Mutations in a minibinder against a Lentzea SMI1/KNR4 family protein

A loop histidine, set among acidic and aromatic residues, marks the binding site on the target, an SMI1/KNR4 family (SUKH-1) protein from Lentzea. The 94-residue binder faces it mainly with its second helix. All structures and effects on binding described here are computed, not measured, and may be mistaken.

Target sequence: MTVEDTWTRLEERLRTDAPRLHASPLPPAGPGITGLPPDLAAWWRVFGGVDRGALGDESPLLPRYWHPLDVRVAVNRRTSDRIPLAVDCHEDDQLLFADLRTGHVFSDEMTEWPSVGAMLDQVLRLCEHGRDRDREHRLLRYDDGHIGWD

Starting binder sequence: GKVFTKSDMGRVMPRLAKRALAEQGIDLSDPSLSRERRNNIVKQVKKLRKYLKENNIVDESVIAEMLSGLAEFLVGPDNDFDDFIAKYRRRLRR

Structure prediction before any mutation:
Amino acid sequence: MTVEDTWTRLEERLRTDAPRLHASPLPPAGPGITGLPPDLAAWWRVFGGVDRGALGDESPLLPRYWHPLDVRVAVNRRTSDRIPLAVDCHEDDQLLFADLRTGHVFSDEMTEWPSVGAMLDQVLRLCEHGRDRDREHRLLRYDDGHIGWD
Amino acid sequence: GKVFTKSDMGRVMPRLAKRALAEQGIDLSDPSLSRERRNNIVKQVKKLRKYLKENNIVDESVIAEMLSGLAEFLVGPDNDFDDFIAKYRRRLRR
């Protein structure tokens, strides 16, 4: 399944599971971004980040606390070896990066996912199943249309 | 106790915090827990994590003790991390 297909399915689930998050997308940045891992490039063709001004510290898309950045901001902060793709919803100096050579998704503490594709696959599975007894993460749905992760 | 590296801290802190909170009757997974209270608790745990890193506190038993103290503090009406740290530091001076 392609990253675009995964995102399409995830976006459809977010319409029901996380309507506040679903209502807060930013437009894709458009063509012309080069040198990205293929799965990140594929995702950013159809997704431009989330409107953090609208969400505040609520409804992080990526478990447990990551808001995707505005892709235009992310591109502006790229270095030769990495590009940020998300920020912690509570601590704006804590970033999630993609390694431009390997495609690993990492924080300053650890590799969080082996790739953007694996990351999105996990989010989709968590939305489809609600929780995984063998995993650390579980989707929390609130009556006001926000979500969280446990 | 075990001594944690900085990379170990990111992997184990959520588990240790969840345990300490559960001992005080706080279940972060409970849907009846309000989103706002859950977010406040998570923010206080993240402040403690930052404090541990800044002060090079890496001993598991010390970290667990501080998490237990924070969890107990969070049950009460006072949720300010700075107050928790001030009280903790006074206790150490005794």

Each variant is built on and compared with the template, the best design so far. Mutations always refer to the binder.

The first variant is K18E+R35Y+R38Y. Binder Lys18 forms a salt bridge with target Asp150. Arg35, on helix 2, pairs with target Glu58 and Asp144 and rests against Tyr142 and His146, while Arg38 lies on target Leu140 and hydrogen-bonds to the Trp149 backbone. Predicted affinity falls sharply, and no reliable complex emerges. Removing three positive charges at an acidic site is a plausible cause, though their effects cannot be separated.

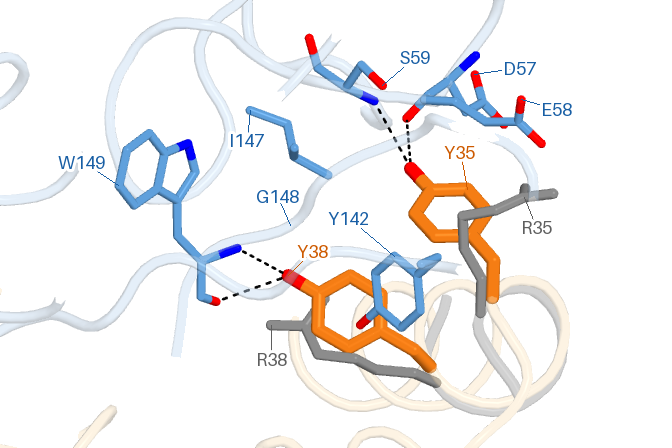
R35Y and R38Y near target Glu58, Tyr142 and Trp149, with old side chains gray, new ones orange and target residues blue. The close-ups each come from a single predicted structure, whose polar contacts are dashed; the text counts only contacts that most of the models share.

K50F replaces a helix 2 lysine that grazes target Asp93. Predicted binding is reduced. The phenylalanine finds no stable partner, and binder Asn39 loses its hydrogen bond to target Glu58. An aromatic ring probably has little to offer this acidic loop.

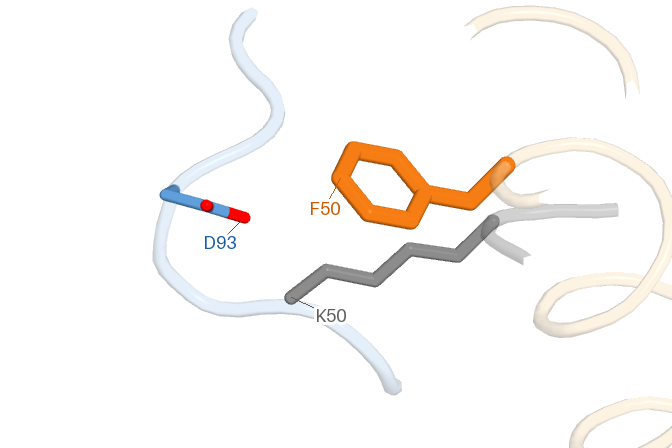
K50F beside target Asp93.

R35N changes only the arginine that bridges target Glu58 and Asp144. Computed binding goes down steeply, and the binder's placement becomes uncertain. Asparagine is short and neutral, so it presumably can neither reach both carboxylates nor cover the neighboring rings.

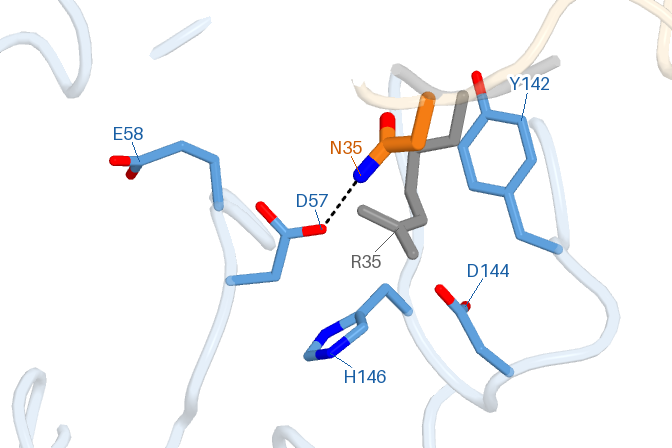
R35N with target Glu58, Tyr142, Asp144 and His146.

In R38W, tryptophan replaces the arginine that meets target Leu140 and the Trp149 backbone. The predicted effect is strongly negative. The indole lies against target Tyr65 instead, and binder Asn39 switches its hydrogen bond from target Glu58 to His90. The new packing apparently cannot replace arginine's reach and its bond to the backbone.

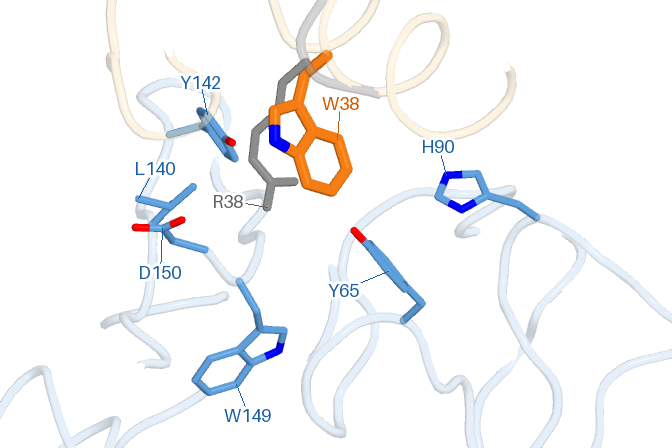
R38W with target Tyr65, Leu140 and Trp149.

V42R alters a helix 2 valine nestled against target Tyr65 and His90. Predicted affinity drops far below the template's, with no dependable binding mode. Although the site is acidic overall, this spot may be too confined for a long, charged side chain.

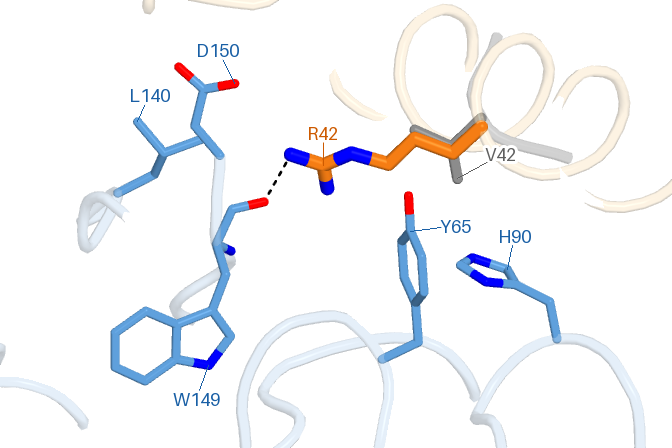
V42R near target Tyr65 and His90.

K50V returns to the lysine at the edge of target Asp93. Computed binding goes down. Valine only brushes target Glu91, and the salt bridge from binder Lys53 to target Glu109 disappears. As with phenylalanine, the likely cost is the loss of a positive charge near acidic residues.

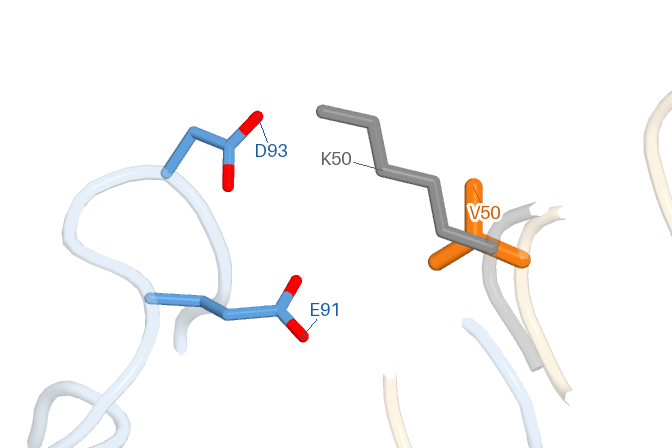
K50V with target Glu91 and Asp93.

V42F puts a ring in place of the valine touching target Tyr65 and His90. Predicted binding is greatly reduced, and the complex is poorly defined. Since arginine fares similarly, excess bulk is the simplest explanation.

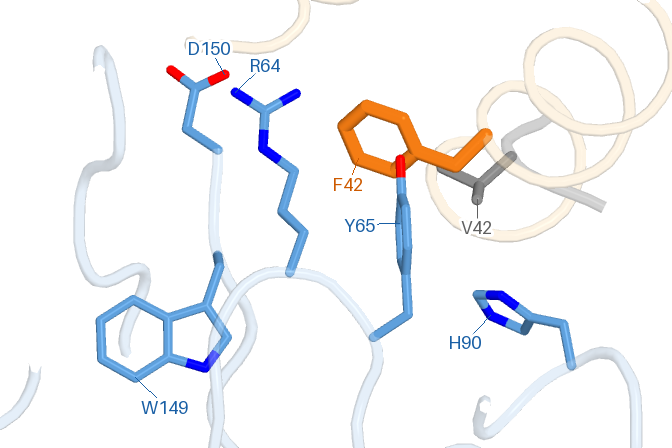
V42F near target Tyr65 and His90.

R35K+N39Y+R49Y changes three helix 2 residues: Arg35 bridges target Glu58 and Asp144, Asn39 hydrogen-bonds to Glu58, and Arg49 pairs with Glu109. The predicted effect is large and negative. Lys35 keeps both salt bridges but leaves target His146. Tyr39 rests on target Asp57 and Glu58, Tyr49 rests on Glu109 without a charge pair, and binder Lys46 no longer packs against target His90. Any of these changes could contribute.

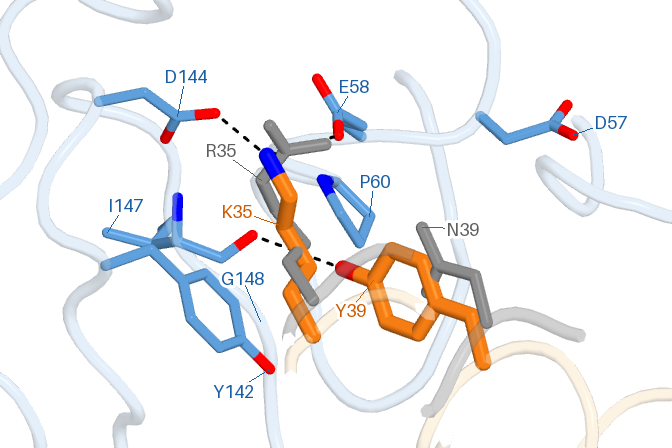
R35K and N39Y with target Asp57, Glu58, Tyr142 and Asp144.

S7E modifies a helix 1 serine in marginal contact with target Glu109. Predicted affinity rises, and this variant becomes the template. The glutamate only skims target Glu109 and Met110, so the contacts do not explain the gain.

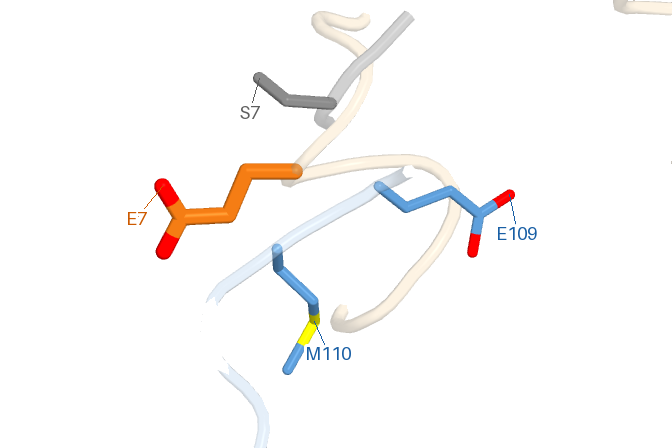
S7E beside target Glu109 and Met110.

The next variant is K6E+S29T+R35L. Binder Lys6, on helix 1, leans on target Glu109, and loop residue Ser29 hydrogen-bonds to target Arg138 and Asp150. In this template, Arg35 pairs with target Asp57 and Asp144. Computed binding goes down markedly. Glu6 sits loosely by target Asp108 and Glu109, while Thr29 keeps a hydrogen bond to Arg138 but none to Asp150. Leu35 still covers target Tyr142 and His146 but cannot form salt bridges, and binder Lys53 loses its pairing with target Glu109. Lost charge complementarity is a likely cause, although no mutation is isolated.

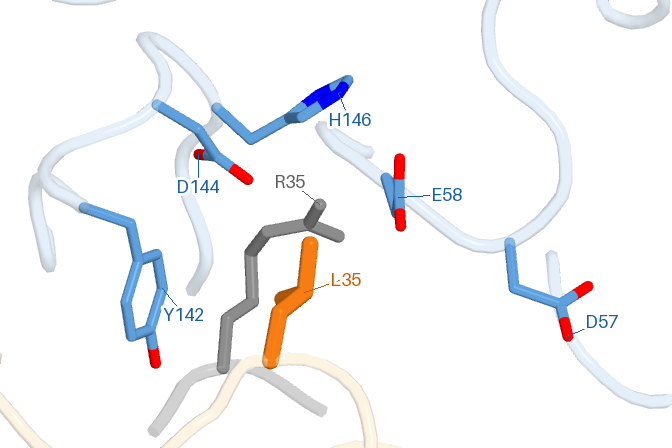
R35L with target Asp57, Tyr142, Asp144 and His146.

K53L exchanges the helix 2 lysine that pairs with target Glu109. Predicted affinity falls. Leucine hardly reaches the glutamate, suggesting that the salt bridge is worth keeping.

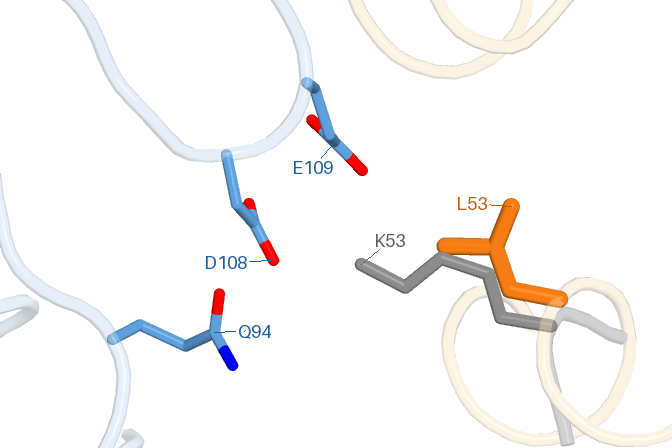
K53L near target Asp108 and Glu109.

In P31T+K50R+S68D, neither loop residue Pro31 nor helix 3 residue Ser68 starts with a lasting target contact, and Lys50 just reaches target Asp93. Predicted binding is improved, and all three mutations join S7E in the template. Thr31 settles against target Leu140 and Tyr142, Arg50 forms salt bridges with target Glu91 and Asp93, and binder Lys53 gains one with target Asp108. Asp68 makes no steady contact. Both the added packing and the broad, charged guanidinium group could help, but the credit belongs to the set.

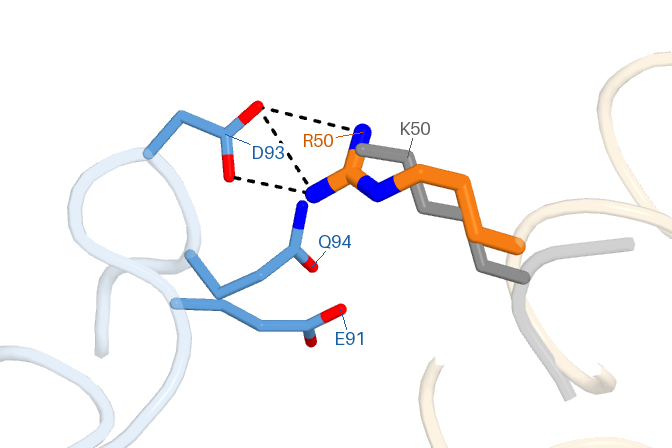
K50R with target Glu91, Asp93 and Gln94.

V42I adds a methylene group to the valine against target Tyr65 and His90. Predicted binding is essentially unchanged, and the template keeps valine. Isoleucine touches the same rings, so the spot seems to accept a slightly larger side chain of similar branched shape.

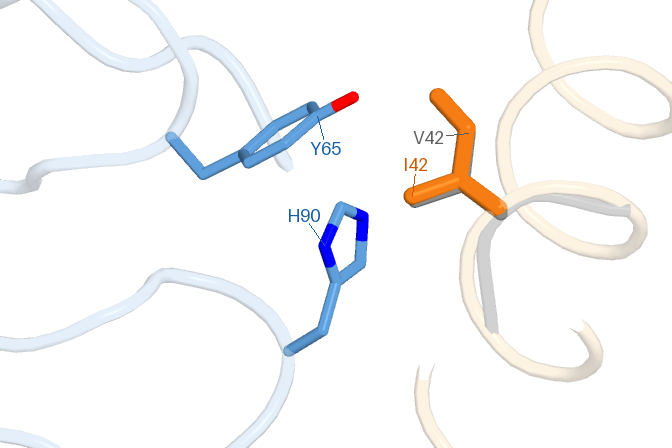
V42I with target Tyr65 and His90.

R35Q+R38K+V42T involves the helix 2 residues facing, respectively, target Tyr142, Asp144 and His146; Leu140 and Trp149; and Tyr65 and His90. Predicted affinity falls a long way, and no trustworthy arrangement is found. Each substitution looks mild, but together they remove two guanidinium groups and put a hydroxyl into a nonpolar contact, which may be too much for the interface.

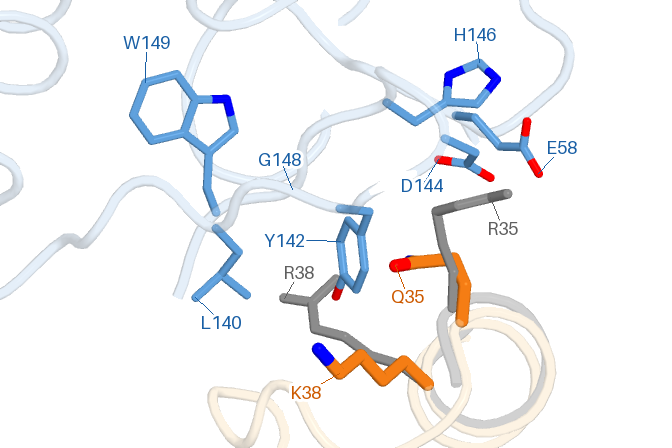
R35Q and R38K, overlaid on the template's pose, with target Leu140, Tyr142, Asp144 and Trp149.

R49G removes the side chain that forms a salt bridge with target Glu109. The predicted effect is negative. Glycine has no persistent contact, and packing is also lost between binder Arg38 and target Leu140 and between binder Lys46 and target His90. Besides giving up the charge pair, glycine may loosen the helix.

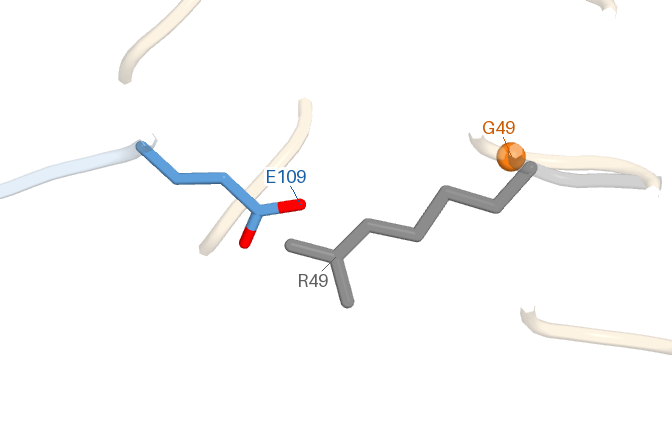
R49G beside target Glu109.

N39Y, now made alone, replaces an asparagine that in this template lies only lightly against target Glu58 and His90. Computed binding stays about level, and the mutation is not kept. The tyrosine contacts target Asp57 and His90 and hydrogen-bonds to Asp57 and the Cys89 backbone, while binder Lys43 loses its packing on His90. These changes may offset each other. The result also hints that R35K or R49Y caused the drop in the earlier combination, although the template differs.

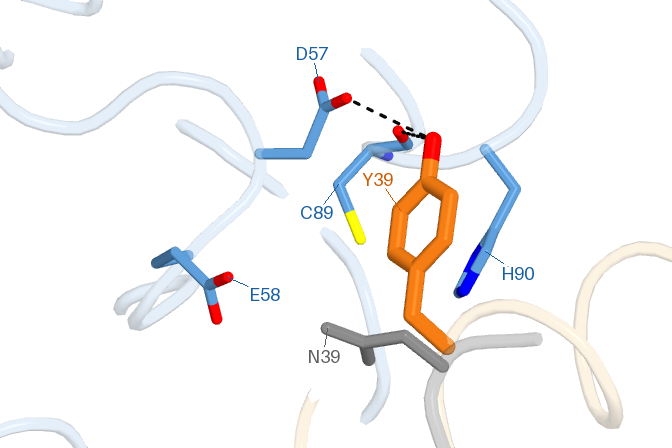
N39Y with target Asp57, Glu58, Cys89 and His90.

The best design overall is S7E+P31T+K50R+S68D. Its predicted binding is greatly improved over the start, and its interface is modelled with confidence.

Final binder sequence: GKVFTKEDMGRVMPRLAKRALAEQGIDLSDTSLSRERRNNIVKQVKKLRRYLKENNIVDESVIAEMLDGLAEFLVGPDNDFDDFIAKYRRRLRR

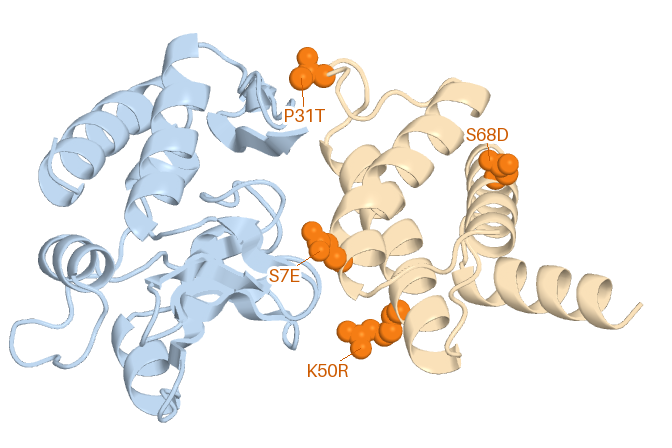
The final complex, with the target pale blue, the binder pale orange and side chains that differ from the start as orange spheres.

For this target, the predictions favor a positively charged helix with a compact nonpolar residue near its middle. Binder position 35 calls for arginine, which combines a salt bridge to target Asp144 with packing on Tyr142 and His146. Arginine is also preferred at 38, against target Leu140 and the Trp149 backbone. Position 42 suits valine or isoleucine against target Tyr65 and His90, and 39 accepts asparagine or tyrosine.

Farther along the helix, the predictions favor long basic side chains: Arg49 for target Glu109, Arg50 for Glu91 and Asp93, and Lys53 for Asp108 and Glu109. Binder Lys46, never mutated, pairs with target Asp88 and hydrogen-bonds to His90. At the margins, binder Lys18 and Ser29 meet target Asp150, and Thr31 covers Leu140 and Tyr142, though none is tested alone. Glutamate is favored over serine at 7 for no evident structural reason. The changes to avoid, on these predictions, are bulky residues at 42, replacement of Arg35 or Arg38, and loss of positive charge at 49, 50 or 53.